# Minibinder mutations against Brucella acyl carrier protein

The target is acyl carrier protein from Brucella.

Target sequence: MATVFERIRNVLVELLGVETSAVTPESTFVGDLGCDSLDLVELVIVIEDEFNVEICDDEAELIVTVSDAVREVERLVGEVA

Starting binder: SAEEEIYEEVKERARGVAPEEAVDYSISEIKEIMRPIFDEAFEELEEEHGAEEVEEFRAEIEYRLFREFMRRLREIRRQ

Structure prediction before any mutation:
């Protein structure tokens, strides 16, 4: 059973072409993984579809590291009835 | 505010692609279509407003506009 982190890491590898080992909880999307603003939108939408959640703009704005994305997805998945 | 004025001006310049026209494209394809449109719009705006002011807000404005475009596309696909 893949964890939320592992599933997000797989998305990042597929979308950005980064090495699996480059993706850690501390990795920043912009500084470490090389995302620009459009990559971030694509990423958020793919994550929303992967987990069947919606991440509002205010919450998405706070996502800087991989762990931030994991935390937000875990929160949202726990709220889905 | 200066950010909201720039946002509206970029939105106007980037109207070249409507969500209805993009229903069959992947998000990756839409991203690559939108990138040069944003590049051109910001280049024009920097000439009119000065690069420093425009560049301060560019990433946020691109994010907001592309995110909004994808929201509208998602609504169209649900119909």
């Amino acid at each position: 059973m893949a964890t939320v982190f592992e599933r997000i890491r797989n998305v990042l590898v597929e979308l950005l072409g980064v090495e699996t080992s480059a993706v850690t909880p501390e990795s920043t999307f912009v500084g470490d993984l090389g995302c620009d603003s459009l990559d971030l939108v694509e990423l958020v939408i793919v994550i929303e579809d992967e987990f069947n959640v919606e991440i509002c703009d205010d919450e998405a704005e706070l996502i800087v590291t991989v762990s931030d994305a994991v935390r937000e997805v875990e929160r949202l998945v726990g709220e889905v009835a | 505010s200066a950010e909201e004025e720039i946002y509206e001006e970029v939105k106007e310049r980037a109207r070249g692609v409507a969500p209805e026209e993009a229903v069959d494209y992947s998000i990756s394809e839409i991203k690559e279509i939108m990138r040069p449109i944003f590049d051109e719009a910001f280049e024009e705006l920097e000439e009119e407003h000065g690069a420093e002011e425009v560049e301060e807000f560019r990433a946020e404005i691109e994010y907001r506009l592309f995110r909004e475009f994808m929201r509208r596309l998602r609504e169209i696909r649900r119909q």

All structures and binding effects described here are computed, not measured.

## R35→D/F66→L/R74→E

Incorporating these mutations is predicted to reduce affinity sharply, leaving no reliable pose. In the starting binder, R35 (helix 2) forms salt bridges with target D36 and D39. On helix 3, F66 rests against target L38 and V41, and R74 pairs with target E48. Putting acids opposite acids probably causes repulsion, though the smaller leucine may also matter. The starting design remains the current lead.

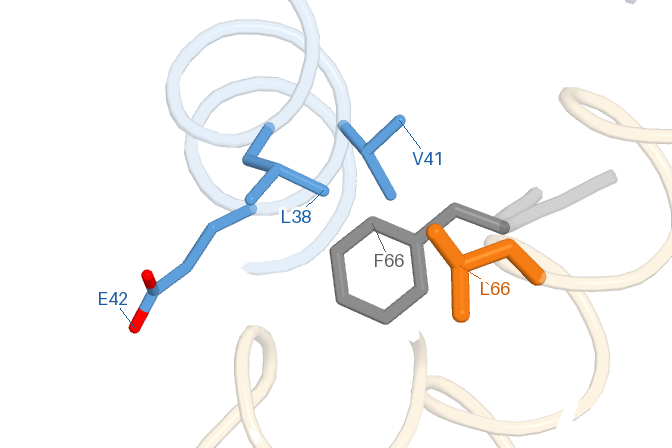
F66→L near target L38, V41 and E42, with the old side chain gray, the new one orange and target residues blue. Dashes in these pictures mark polar contacts in a single prediction; the text follows the consensus of the predictions, so the two can differ.

## F38→I/Y63→V/R67→K/R71→P

Modelling suggests this mutant binds much less potently than the current lead, and in a shifted pose. Binder I38 still touches target L38, but V63 loses the tyrosine's hold on target L40 and V41. R67 had bridged target E48 and D57 and hydrogen-bonded to the I55 backbone, whereas K67 only lies against target E61. P71 touches target D57 without the former salt bridge, and proline may also distort helix 3.

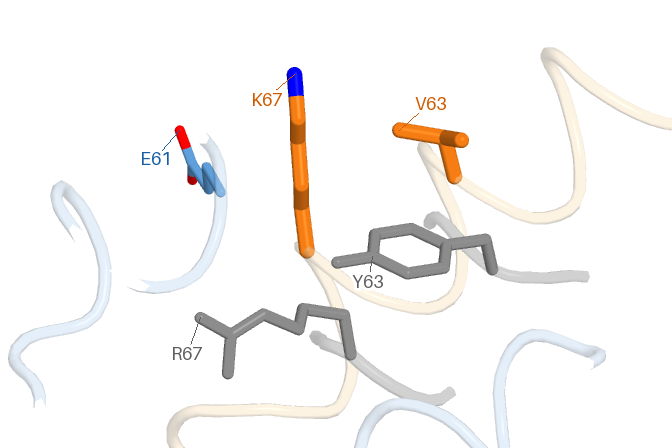
R67→K and Y63→V with target E61, the old binder overlaid on the new pose.

## R35→N/A59→Y/Y63→T

With these mutations, predicted affinity falls steeply and no dependable complex emerges. Asparagine lacks the charge that R35 offers target D36 and D39, and threonine is probably too small to cover target L40 and V41. Binder A59 only grazes target S37, so a tyrosine there might crowd it.

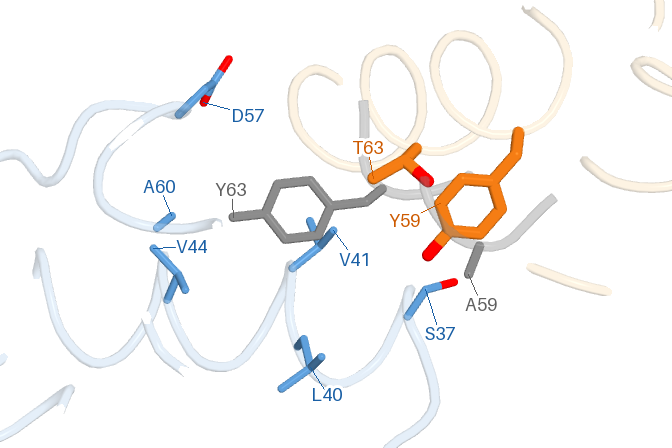
Y63→T and A59→Y near target S37, L40, V41, V44, D57 and A60.

## R71→K

Following R71→K, the modelled complex is more stable, and this mutant becomes the current lead. Both side chains form a salt bridge from helix 3 to target D57. Lysine preserves the positive charge in a slimmer form, but the contacts do not explain the gain.

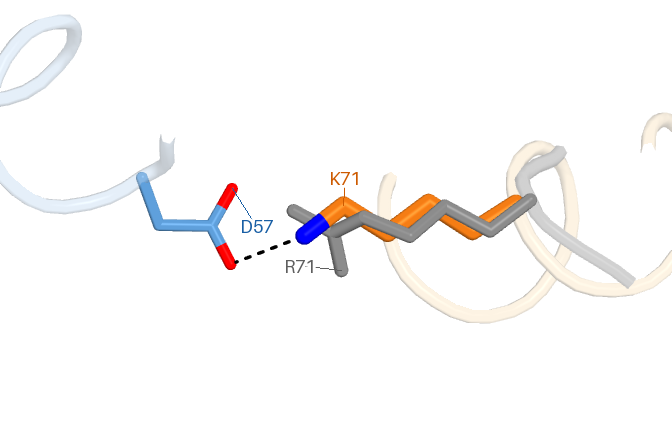
R71→K beside target D57.

## I27→V/F66→L/R67→D/R74→I

Incorporating this set is expected to cut affinity heavily, and no trustworthy pose is found. Binder I27, on helix 2, lies against target E42 and I45, and both it and F66 are shortened. Aspartate at 67 puts a negative charge near target E48 and D57, while isoleucine at 74 cannot pair with target E48 and D49. Poorer packing and poorer charge matching could both contribute.

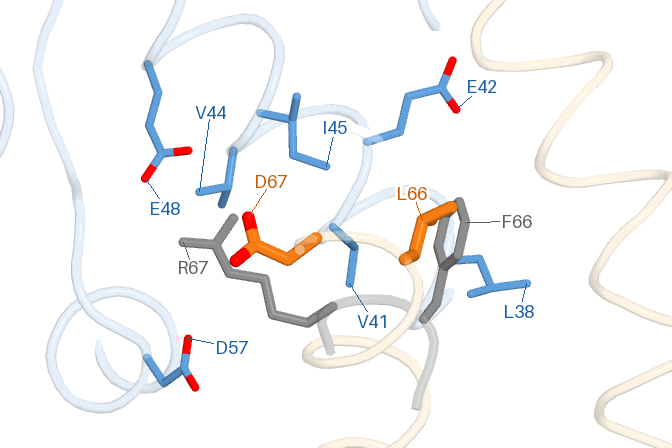
R67→D and F66→L near target L38, V41, E42, V44, I45, E48 and D57.

## E52→A

E52→A is predicted to leave the binder about as potent as the current lead, which is retained. Neither side chain at this helix 3 position makes a lasting target contact, which probably explains why removing the charge matters so little.

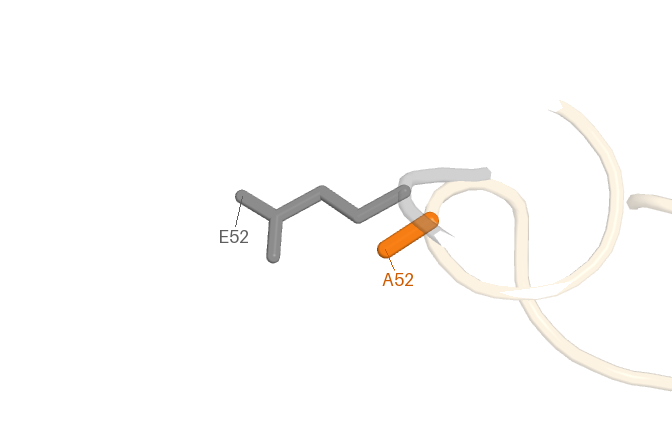
E52→A, with no target residue close enough to show.

## A59→V/F66→E/R74→Q

With this combination, computed affinity drops far below that of the current lead, and the pose is unresolved. Glutamate at 66 is a poor chemical match for hydrophobic target L38 and V41. Glutamine at 74 gives up the salt bridges to target E48 and D49, and valine adds bulk near target S37. Their separate effects are unknown.

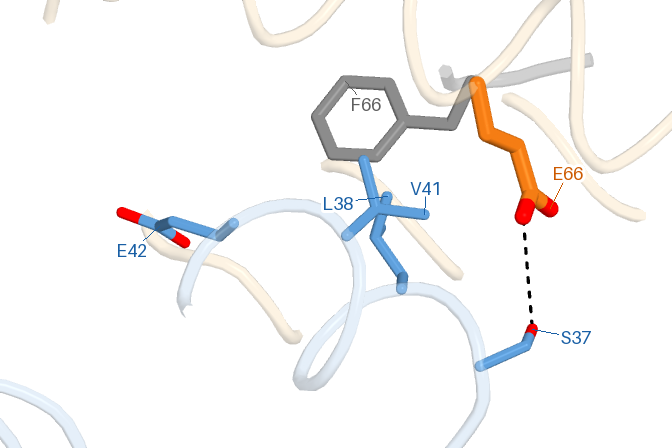
F66→E near target S37, L38, V41 and E42.

## R35→I/F38→L/R67→W

Following these mutations, the complex is predicted to be much less stable, with no credible binding mode. In the current lead, both arginines pair with target acids, while binder R35 and F38 touch target L38. The replacements remove those charges and one aromatic ring, and tryptophan may be too bulky beside target V41.

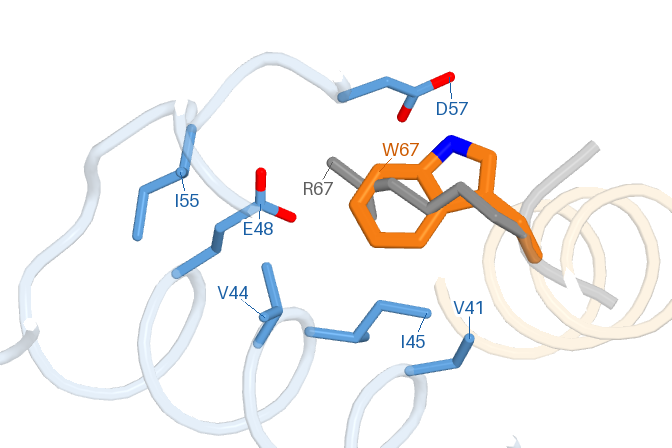
R67→W near target V41, V44, I45, E48, I55 and D57.

## S28→E/Y63→F/R67→L/E75→R

Incorporating these mutations is predicted to boost affinity, and all are carried into the new current lead. Binder F63 keeps the tyrosine's contacts with target L40 and V41 and also reaches A60 and E61. L67 gives up the arginine's salt bridges and backbone hydrogen bond, and sits against target V41, V44 and D57. Nearby, binder M70 now touches target V41, and R64 meets target E61.

Fuller hydrophobic coverage plausibly drives the gain, though no mutation is tested alone. Binder K71 now bridges target E48 and D57 and bonds to the I55 backbone, which may compensate for losing R67. Binder R75 makes no lasting contact, and E28 sits near the like-charged target E42, a possible cost.

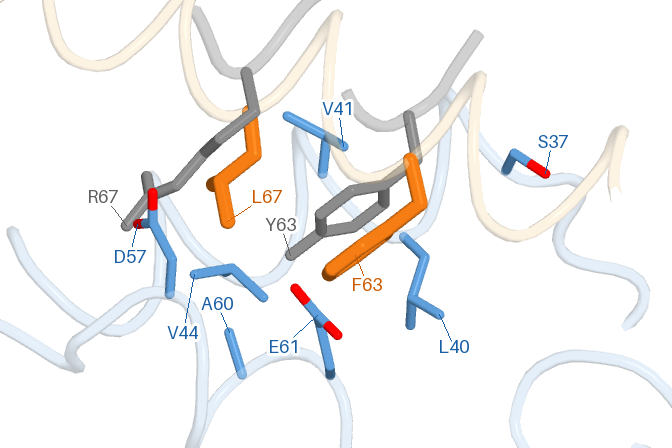
Y63→F and R67→L with target S37, L40, V41, V44, D57, A60 and E61.

## K31→R/R64→S/F66→Y/L67→D

These mutations are expected to make the binder far less potent than the current lead, and it cannot be placed reliably. Aspartate at 67 brings an acid to target V41, V44 and D57, a likely mismatch. Serine cannot reproduce the R64 salt bridge to target E61, and tyrosine at 66 adds a hydroxyl near hydrophobic residues. Arginine at 31 keeps the charge that pairs with target D39 and E42, but its own effect is unknown.

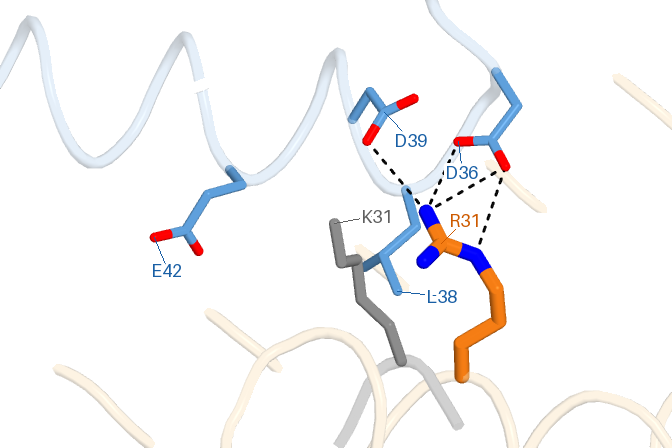
K31→R near target D36, L38, D39 and E42.

## I27→F/K31→E/R35→Q

With these helix 2 mutations, predicted affinity falls a long way. Binder F27 extends from target E42 onto L38 and V41. However, E31 loses the lysine's salt bridges to target D39 and E42, while Q35 loses those to D36 and D39 and only brushes L38. Binder F38 also leaves target L38. The lost charge pairing probably outweighs any packing the new ring adds.

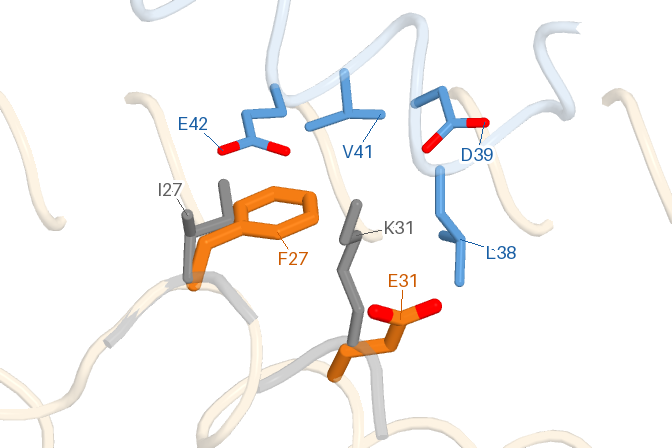
K31→E and I27→F with target L38, D39, V41 and E42.

## R35→E/F38→L/L67→V/R78→Q

Following this set, the computed complex is far less stable and has no well-defined pose. Glutamate at 35 would face target D36 and D39, and glutamine at 78, on helix 3, forfeits salt bridges to target D49 and E54. The smaller side chains at 38 and 67 may also loosen packing on target L38, V41 and V44.

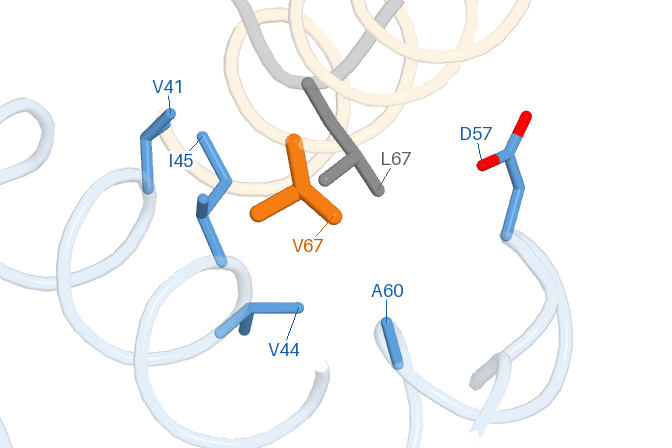
L67→V near target V41, V44, I45, D57 and A60.

## I27→Y/F63→R/L67→Y/K71→Y

Incorporating these mutations is predicted to reduce affinity greatly, with no convincing pose. Arginine at 63 places a charge against hydrophobic target L40 and V41. Tyrosine at 71 cannot form salt bridges with target E48 and D57, and the rings at 27 and 67 may crowd the interface.

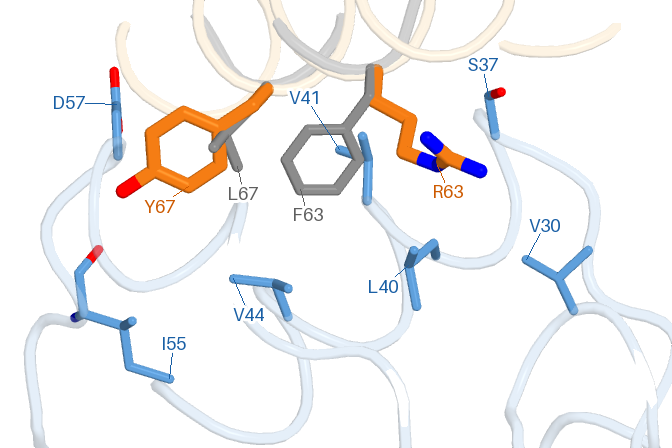
F63→R and L67→Y overlaid on the earlier design's pose, near target V30, S37, L40, V41, V44, I55 and D57.

## V23→L/E28→S/E68→K

Modelling indicates that this mutant binds more potently, so it becomes the current lead with all its mutations. Restoring serine at 28 removes the acid beside target E42. On helix 3, K68 forms a salt bridge with target D57, where glutamate had no stable contact. Position 23, in a loop, stays out of the interface. Binder I27 regains target I45, and E62 regains a hydrogen bond to target S37. Better charge matching is a likely cause, but the credit cannot be divided.

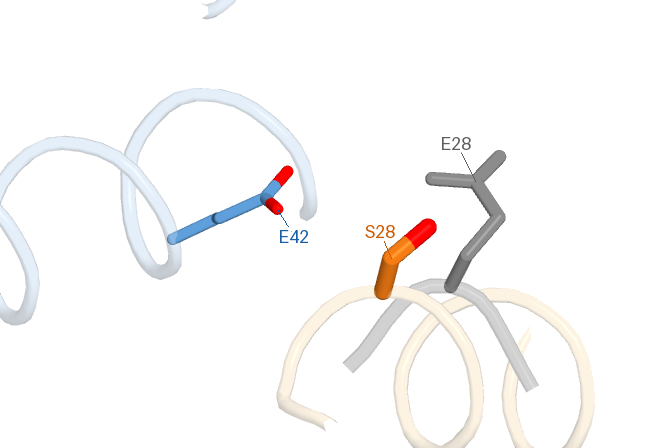
E28→S beside target E42.

## A59→G/F63→Y/F66→L

With these mutations, modelled affinity falls sharply, although many local contacts persist. Binder Y63 still covers target L40, V41 and A60, and trades contact with E61 for a hydrogen bond to the A60 backbone. L66 still touches target L38 and V41, and G59 still grazes target S37. On helix 2, I27 loses target I45, and K31 and R35 lose their bridges to target D39 and D36, respectively. The smaller leucine and helix-weakening glycine may seat the binder less well.

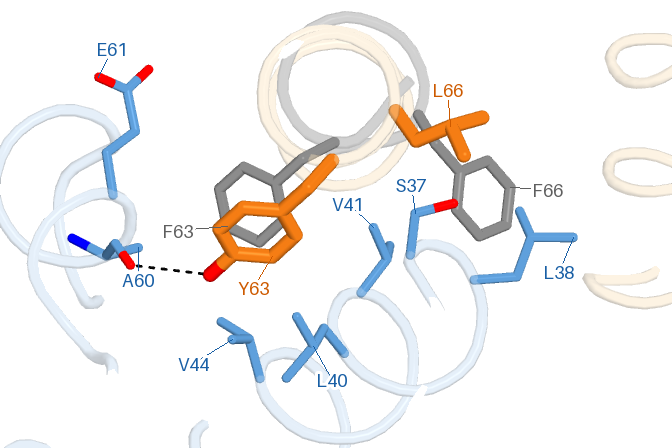
F63→Y and F66→L with target S37, L38, L40, V41, V44, A60 and E61.

## E47→K

Following E47→K, the complex is predicted to be about equally stable, and the current lead is kept. This helix 2 position has no persistent target contact with either residue, suggesting that added positive charge does little without a nearby partner.

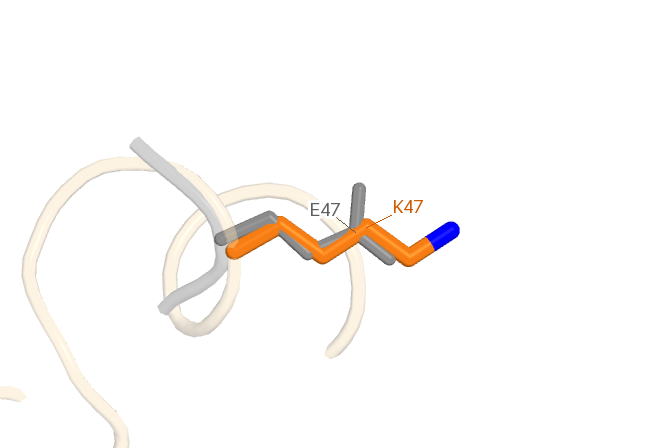
E47→K, with no target residue close enough to show.

## S26→T/R64→Q/F66→G

Incorporating this combination is expected to reduce affinity substantially. Glycine at 66 loses target L38 and hardly reaches V41, probably leaving a cavity and weakening helix 3. Glutamine at 64 only skims target E61, which the arginine lay against. Loop position 26 stays clear of the target with either residue.

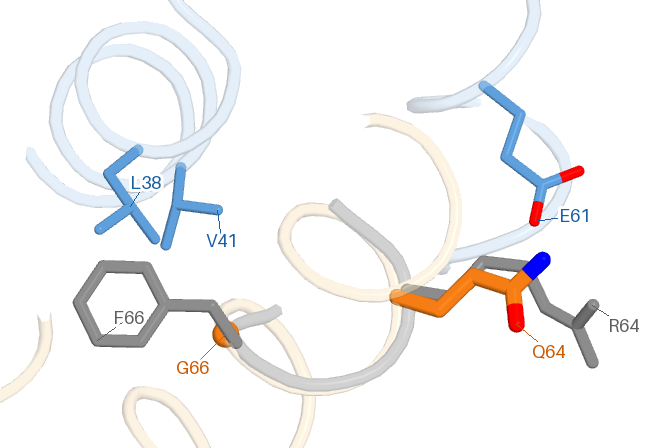
F66→G and R64→Q with target L38, V41 and E61.

## Final design

The best design carries V23→L/Y63→F/R67→L/E68→K/R71→K/E75→R, with position 28 back to serine. It is predicted to bind far better than the starting binder, through a confidently modelled interface.

Final sequence: SAEEEIYEEVKERARGVAPEEALDYSISEIKEIMRPIFDEAFEELEEEHGAEEVEEFRAEIEFRLFLKFMKRLRRIRRQ

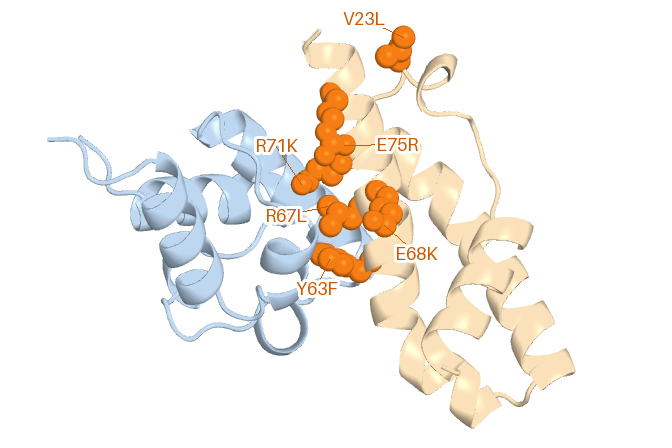
The final complex, with the target pale blue, the binder pale orange and side chains that differ from the start as orange spheres.

## What this target wants from a binder

The predictions favor a hydrophobic center over target L38, L40, V41 and I45. The binder supplies it with phenylalanines at 38, 63 and 66, and medium-sized nonpolar side chains at I27, L67 and M70.

Around that center, they favor positive charges facing the target's acids. Binder K31 and R35 serve target D36, D39 and E42, while K68, K71, R74 and R78 serve target E48, D49 and D57. Binder R64 lies against target E61, and E62 hydrogen-bonds to target S37.

The predictions disfavor acids facing these acidic patches, charged or smaller residues in the center, and proline or glycine along the binding face of helix 3. Every mutant that replaces R35 or F66 fares much worse. Each also carries other mutations, so these preferences are inferences from combined changes. Single changes away from the interface, at 47 and 52, make little predicted difference.